# Nanobody substitutions at the surface of LpqH

The target was LpqH, a lipoprotein of Mycobacterium tuberculosis, and the binder was a 118-residue nanobody.

Target sequence: MDSGPKVVIDGKDQNVTGSVVCTTAAGNVNIAIGGAATGIAAVLTDGNPPEVKSVGLGNVNGVTLGYTSGTGQGNASATKDGSHYKITGTATGVDMANPMSPVNKSFEIEVTCSTKLAAALEHHHHHH

Starting nanobody: QVQLQESGGGLVQPGGSLRLSCIASGRTFSLLVAGWFRQVPGKERTFVSGIDLNDGTTYYVNSVKGRFTISRDRAKNTVYLQMNSLKPEDTAVYYCAAFSEHTFKFYWGQGTQVTVSS

Predicted structure:
């Protein structure tokens, strides 16, 4: 019944559909959104509040965007409520139409993690 | 981390040629685009040429089209700028730059001087 993941960039909903796959290992929560084609993923610490290690937003209108902690580029923070995560910040990137020109865009990700490894396959459960 | 090192600058006469090299080291597998900027003292650094490291698409500022050619050698992690028909207005410090899709950061070399004068 969840409406699915929400990914907003510079205030514009990216209308991402598909599964959310969350994996916990080595003190991190790895979140993949919408399958490999989107390139949308996040790595958080598994604490509370979580710390954002990285965010990839894929290619958005010809701009490859993301965030990695410790670089001095961009910012990100996260909150967790049960299995629900909200990640916000500023991503950086490059616009391939104006190459070598830095781009900064705000972002928001809201996602609910399934506790099952088969979370991507489970989204079919609602349809069967 | 990525480190970039330029070489190949020097003094040439108008109409001459130089080839600049930029060698990348470190986590070079994540580099998405690389290119060249130039800077004259007291002015902002400006774009000269770039190359998409995945598909090889090249980009040039209008003032160098037909005279400069950017290329790459993947095996050597090196990007080249062949500069032909050099003019006094091409005199500048040339900087190599690259963008990493892993760190989402631009990396810069230390620069190499190109001087075109009679």
């Amino acid at each position: 019944m969840d409406s699915g993941p929400k990914v907003v960039i510079d205030g514009k909903d990216q209308n991402v559909t598909g599964s959310v796959v969350c994996t916990t290992a080595a003190g991190n929560v790895n979140i993949a959104i919408g399958g490999a084609a989107t390139g949308i993923a996040a790595v958080l610490t598994d604490g509370n509040p979580p710390e954002v290690k990285s965010v990839g937003l894929g290619n958005v209108n010809g701009v490859t965007l993301g965030y990695t902690s410790g670089t001095g580029q961009g910012n990100a923070s996260a909150t967790k409520d049960g299995s629900h995560y909200k990640i916000t910040g500023t991503a950086t990137g490059v616009d391939m139409a104006n190459p070598m020109s830095p781009v900064n865009k705000s972002f928001e990700i809201e996602v609910t993690c399934s506790t099952k490894l088969a979370a991507a396959l489970e989204h079919h459960h609602h349809h069967h | 981390q990525v480190q970039l090192q330029e070489s190949g600058g020097g003094l040439v006469q108008p109409g001459g040629s130089l080839r600049l090299s930029c060698i990348a080291s470190g986590r070079t597998f994540s580099l998405l685009v690389a290119g060249w900027f130039r800077q004259v003292p007291g002015k902002e650094r400006t774009f000269v040429s770039g190359i998409d490291l995945n598909d090889g698409t090249t980009y040039y500022v209008n003032s160098v089209k037909g005279r400069f050619t950017i290329s790459r050698d993947r095996a050597k992690n090196t990007v080249y700028l062949q500069m032909n028909s050099l003019k006094p207005e091409d005199t500048a410090v040339y900087y190599c730059a690259a963008f990493s899709e892993h760190t989402f950061k631009f990396y810069w070399g230390q620069g190499t001087q190109v001087t075109v004068s009679s």

Numbering runs sequentially along each chain, without an antibody scheme. All structures and outcomes here are model predictions, untested by experiment.

The site comprised target strand residues V55, G56, T64–T68, T92–V94, S101 and P102, with loop residues T71, Q73, M96 and N98–M100. The nanobody's CDR3 lay across the strands, while CDR1, CDR2 and framework residues F37 and F47 gathered around target M96, P99 and M100.

## CDR3 across the strands

The first mutant, K105Q, replaced a CDR3 lysine that rested against target Q73. The prediction was that it should bind less tightly than the starting design. The glutamine reached target T71 as well as Q73, and binder Y59 gained a hydrogen bond to the backbone of target M96. These added contacts did not explain the decline.

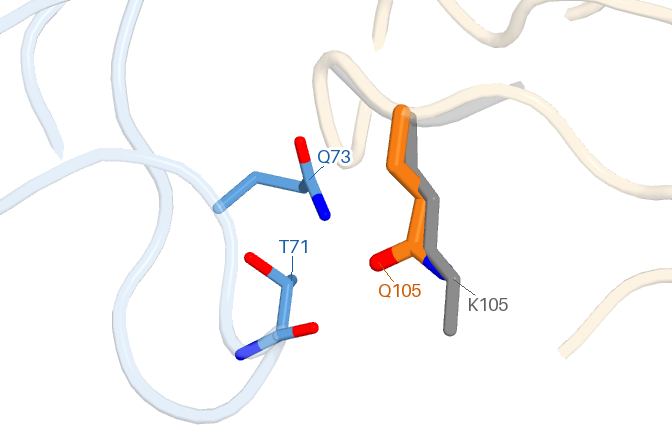
K105Q beside target T71 and Q73, with the old side chain gray, the new one orange and target residues blue. These views use one predicted model apiece and draw its polar contacts as dashes; only those that persist from model to model count as bonds in the text.

D52N/F106N changed a CDR2 aspartate with no steady contact and a CDR3 phenylalanine that lay against target V94, M100, S101 and P102. This mutant was predicted to bind far worse, and it had no reliable placement on the target. A small polar amide was probably a poor replacement for a ring on this largely nonpolar patch, though D52N may have contributed.

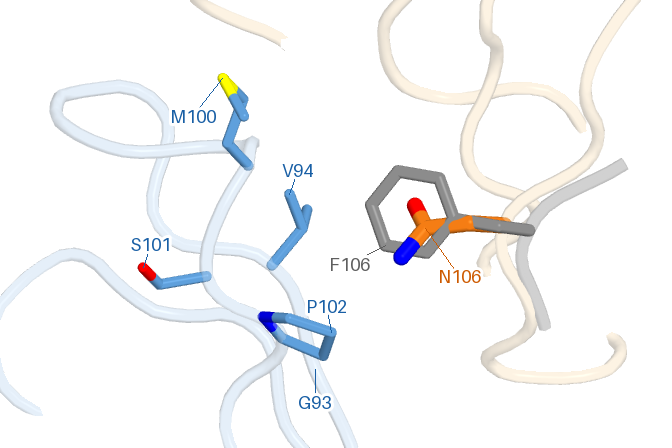
F106N with target G93, V94, M100, S101 and P102.

F99H/F106L altered the same ring along with binder F99, which covered target G93 and V94. The computed effect was a large reduction in binding, again without a convincing pose. Leucine kept the nonpolar character and histidine kept a ring, so at least one position seemed to need size and hydrophobicity together.

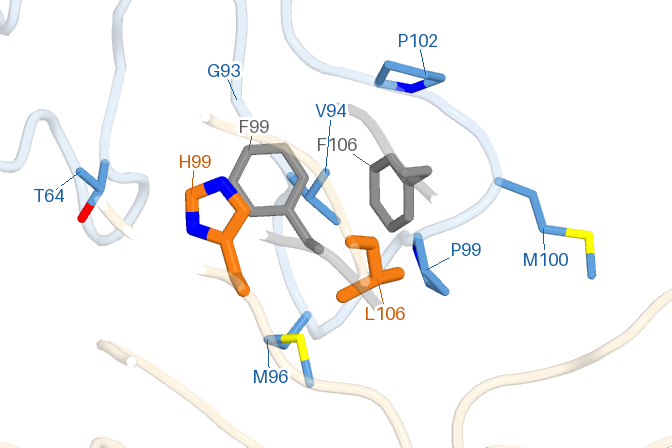
F106L and F99H near target G93, V94, M96, M100 and P102.

F104Y added a hydroxyl to the CDR3 ring lying along target L65, G66 and Y67, at a residue whose backbone hydrogen-bonded to target T92. It was expected to bind more tightly than the starting design and became the best design so far. The tyrosine kept the same contacts, which left the gain unexplained. Glycine has no side chain, so target G66 plausibly offered a flat seat for either ring.

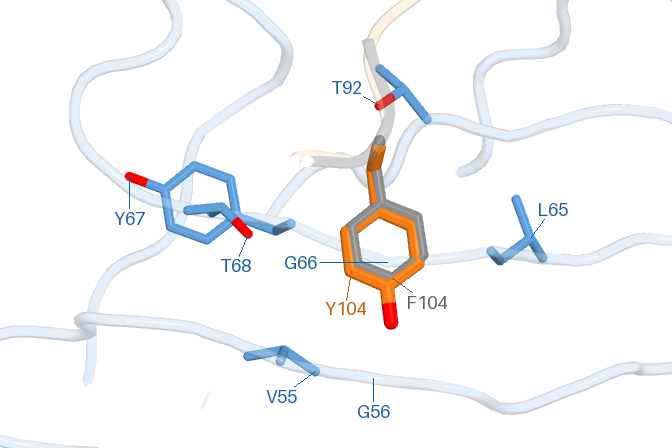
F104Y among target V55, G56, L65, G66, Y67, T68 and T92.

V33A/T103D/K105A/F106W came next. In CDR1, V33 had touched target M96 and M100; in CDR3, T103 had met target T71, K105 target Q73, and F106 the patch around target V94 and P102. The mutant was modelled as binding better, and all four substitutions were carried forward.

Binder W106 stayed on target V94 and P102 while adding hydrogen bonds from its backbone to target Q73 and from its side chain to the backbone of target G93. A33 kept the valine's partners, D103 made a backbone hydrogen bond to target T68, and A105 sat against target T71. Binder F37 shifted from target M100 to P102, F99 reached target T92, and Y104 gained target G56 but lost its bond to T92. Tryptophan's broad ring and NH donor offered an attractive explanation, but no substitution was isolated.

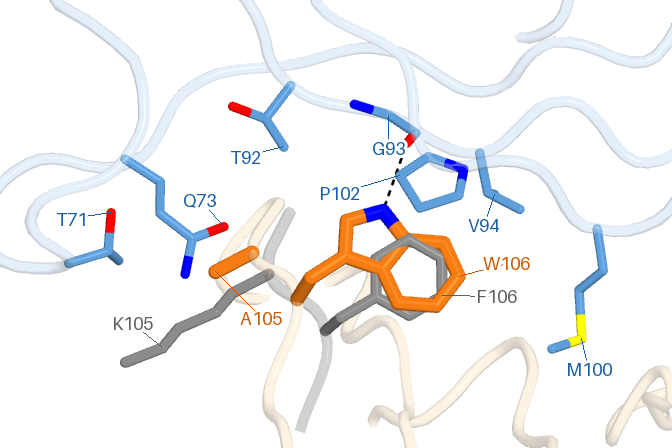
F106W and K105A with target T71, Q73, G93, V94 and P102.

## The strand face and its neighboring loops

L32R/F99L/D103E changed the CDR1 leucine on target T64, the ring over target T92–V94, and the aspartate bonded through its backbone to target T68. Relative to the best design so far, predicted binding fell sharply, and no dependable pose emerged. Leucine may have covered the strand less well than a flat ring, or the arginine may have brought charge into a close-packed spot.

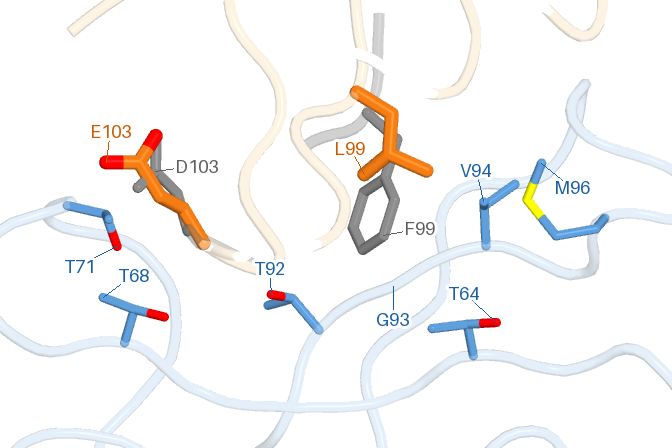
F99L and D103E near target T68, T71, T92, G93 and V94.

I51V/Y59F/F99P/W106R involved two CDR2 residues, I51 grazing target M100 and Y59 resting on target P99, plus the CDR3 rings that flanked target V94. The mutant was expected to bind far less tightly and could not be placed with confidence. The CDR2 substitutions were conservative, so suspicion fell on the loss of both rings, with proline also restricting the backbone and arginine adding charge at a nonpolar patch.

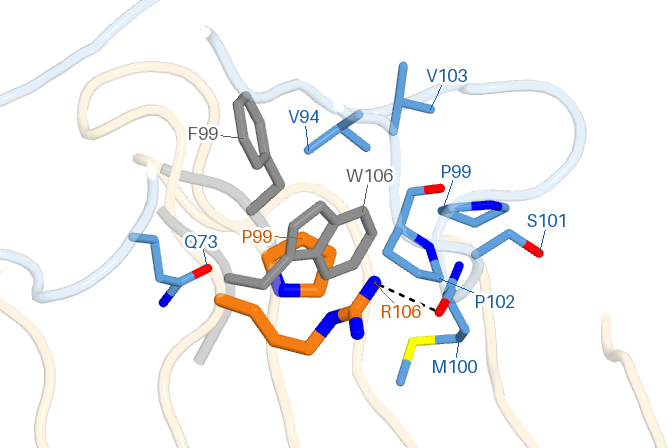
W106R and F99P near target Q73, V94, M100 and P102.

E101D/H102F/A105K/W106F lay entirely in CDR3. E101 had no steady partner, H102 made a backbone hydrogen bond to target T68, A105 touched target T71, and W106 bonded to target Q73 and G93. The mutant was predicted to bind much worse. F106 still covered target V94 and P102 but made neither bond, F102 only brushed target T68, D101 grazed target T64, and K105 met target Q73. Binder A33, F37 and Y59 also lost contacts, though Y59 and D103 gained others. The missing hydrogen bonds were a likely part of the cost.

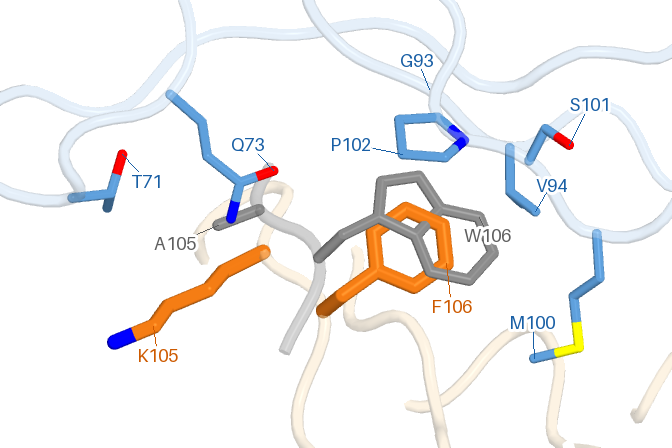
W106F and A105K with target T71, Q73, G93, V94 and P102.

I51F/A105S/W106Y revisited the isoleucine near target M100, the alanine on target T71 and the tryptophan on target V94 and P102. The modelled effect was a steep drop in binding. Y106 kept the bonds to target Q73 and G93 and added one to the backbone of target S101, but lost V94. S105 only skimmed target T71 and Q73, F51 skimmed target M96, and binder H102 lost its bond to target T68. Hydrogen bonds at position 106 apparently could not make up for the altered packing.

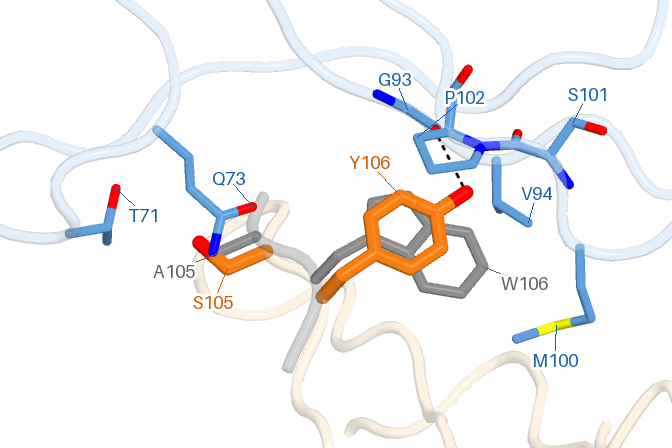
W106Y and A105S with target T71, Q73, G93, V94, S101 and P102.

Y104R alone replaced the ring seated on target G56, L65, G66 and Y67. It was expected to bind far less tightly than the best design so far, and no credible pose remained. As a single substitution, it pointed directly to position 104: a flexible, charged chain probably could not cover this flat surface as phenylalanine or tyrosine had.

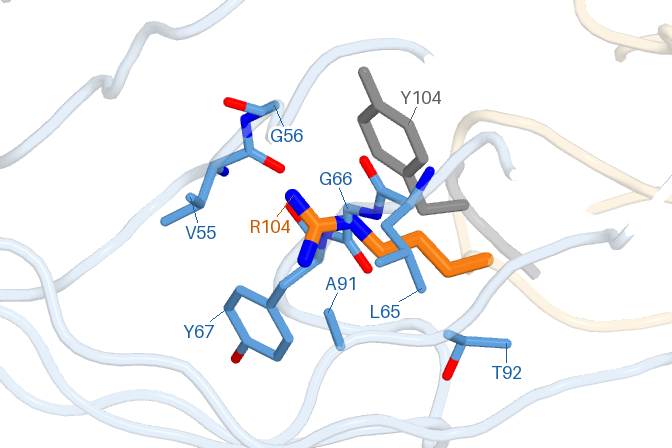
Y104R, laid onto the earlier design's pose, with target G56, L65, G66, Y67 and T92.

## The interface rim and the methionine loop

T28A/A34V/E101D changed residues with little direct involvement. T28 in CDR1 and E101 in CDR3 had no steady contacts, and A34 in CDR1 only grazed target M100. The mutant was predicted to bind better and became the best design so far. A28 remained free of contacts, V34 still grazed target M100, and D101 lightly touched target T64. The contacts did not account for the gain, which might have come from better support of the binder's loops.

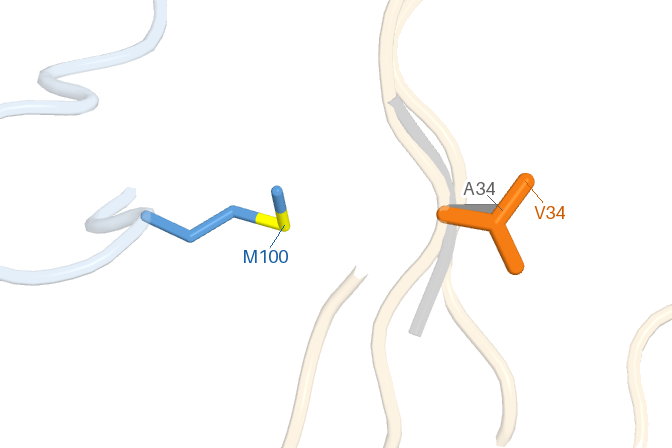
A34V beside target M100.

L32M/Y59L replaced the CDR1 leucine, by then against target T64 and M96, and the CDR2 tyrosine, by then against target P99 and M100. The computed effect was improved binding, and both substitutions were kept. M32 lay on target T64 and V94, L59 met target M96 and M100, and binder F37 regained M100 as A33 lost it. Flexible aliphatic side chains may have fitted this nonpolar region well, although the pair's contributions were not separated.

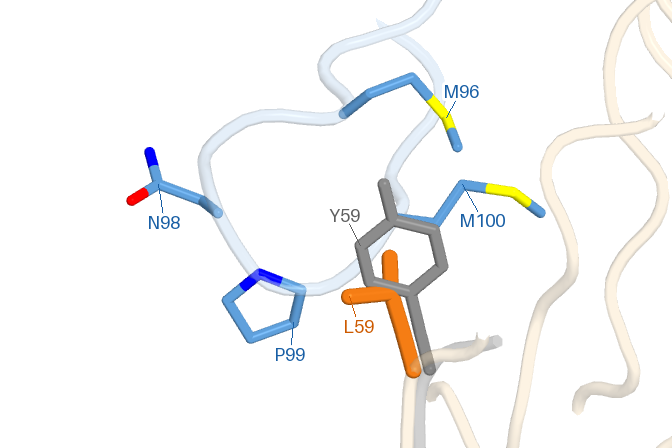
Y59L with target M96, N98, P99 and M100.

## CDR2 and CDR3 together

L59F/D101M/Y104M changed the leucine on both target methionines, the aspartate near target T64, and the ring on the strand around target G66. The mutant was expected to bind much less tightly than the best design so far. M104 lost the ring's contacts and merely brushed target T92, while binder M101 had no steady partner. F59 kept only target M96, and binder F37 lost target M100. Together with Y104R, this suggested that position 104 needed an aromatic shape as well as nonpolar surface.

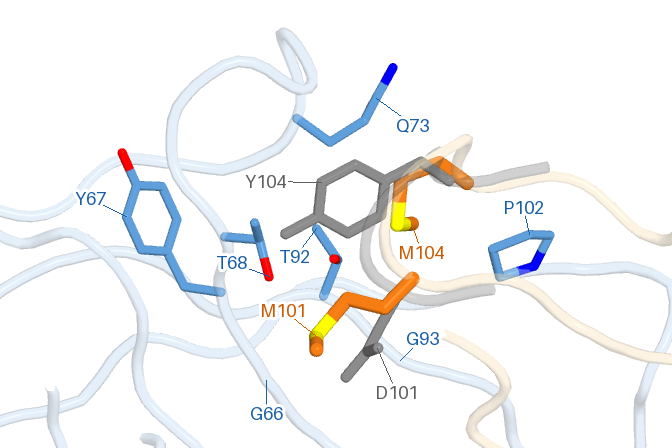
Y104M and D101M near target G66, Y67, T68 and T92, with the old binder laid onto the new pose.

V34A/L59Y/A105K/W106F restored starting residues in place of the valine near target M100, the leucine on target M96 and M100, the alanine on target T71 and the hydrogen-bonding tryptophan. It was predicted to bind far worse. F106 covered target V94, M100 and P102 without the bonds to Q73 and G93, K105 touched target T71 and Q73, and Y59 kept only target M96. A34 still grazed target M100, while binder F37, D52 and Y104 lost target P102, M96 and G56, respectively. Both mutants containing A105K/W106F had now declined, which supported keeping alanine and tryptophan together.

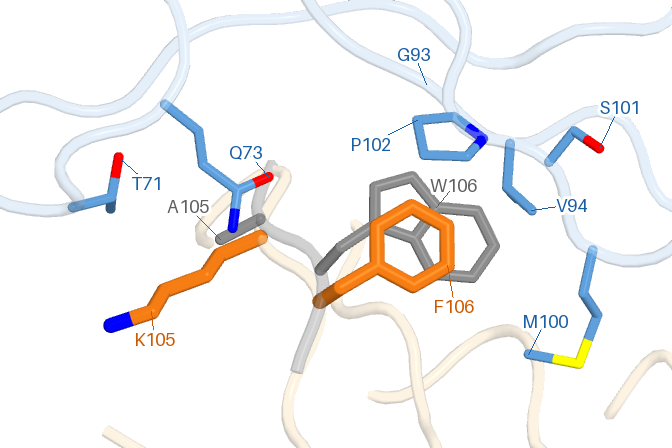
W106F and A105K beside target T71, Q73, G93, V94, M100 and P102.

L59I/F99T/D101E/A105L altered the residues facing the target's methionines, T92–V94, T64 and T71, respectively. Modelled binding dropped greatly, and no trustworthy pose was found. Threonine was probably too small to cover the strand. Every mutant replacing F99 had lost its pose, though always with other substitutions present.

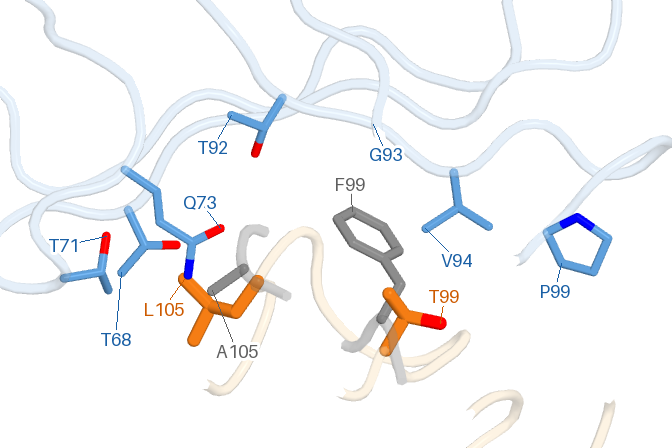
F99T and A105L near target T68, T71, Q73, T92, G93 and V94.

## The whole interface

The best design overall was the L32M/Y59L mutant, carrying T28A/L32M/V33A/A34V/Y59L/E101D/T103D/F104Y/K105A/F106W relative to the start. It was predicted to bind far better than the starting nanobody, with a confidently modelled interface.

Final nanobody: QVQLQESGGGLVQPGGSLRLSCIASGRAFSLMAVGWFRQVPGKERTFVSGIDLNDGTTLYVNSVKGRFTISRDRAKNTVYLQMNSLKPEDTAVYYCAAFSDHDYAWYWGQGTQVTVSS

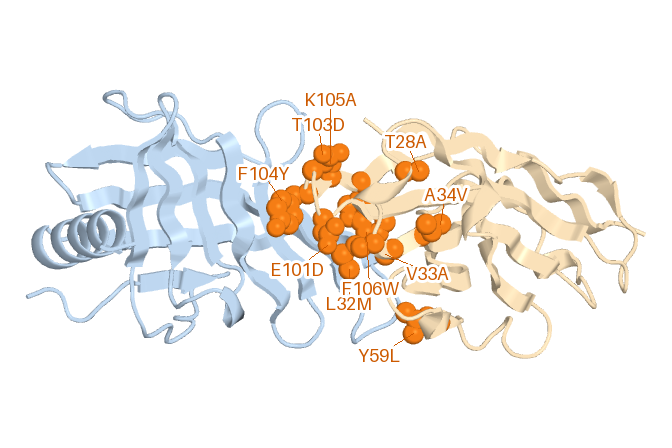
The final complex, with the target pale blue, the binder pale orange and side chains that differ from the start as orange spheres.

The predictions favored three aromatic CDR3 residues against this target: phenylalanine at 99 over target T92–V94, tyrosine at 104 across target G56 and L65–Y67, and tryptophan at 106 on target V94 and P102, with hydrogen bonds to G93 and Q73. Only position 104 among these was tested alone. Beside them, the favored design had a small alanine at 105 against target T71 and a backbone hydrogen bond from D103 to target T68.

Around target M96, P99 and M100, the predictions favored nonpolar packing from binder A33, F37, F47 and L59, with M32 on nearby target T64 and V94. They argued against replacing the CDR3 rings with small, aliphatic or charged side chains, and against giving up packing for an extra hydrogen bond.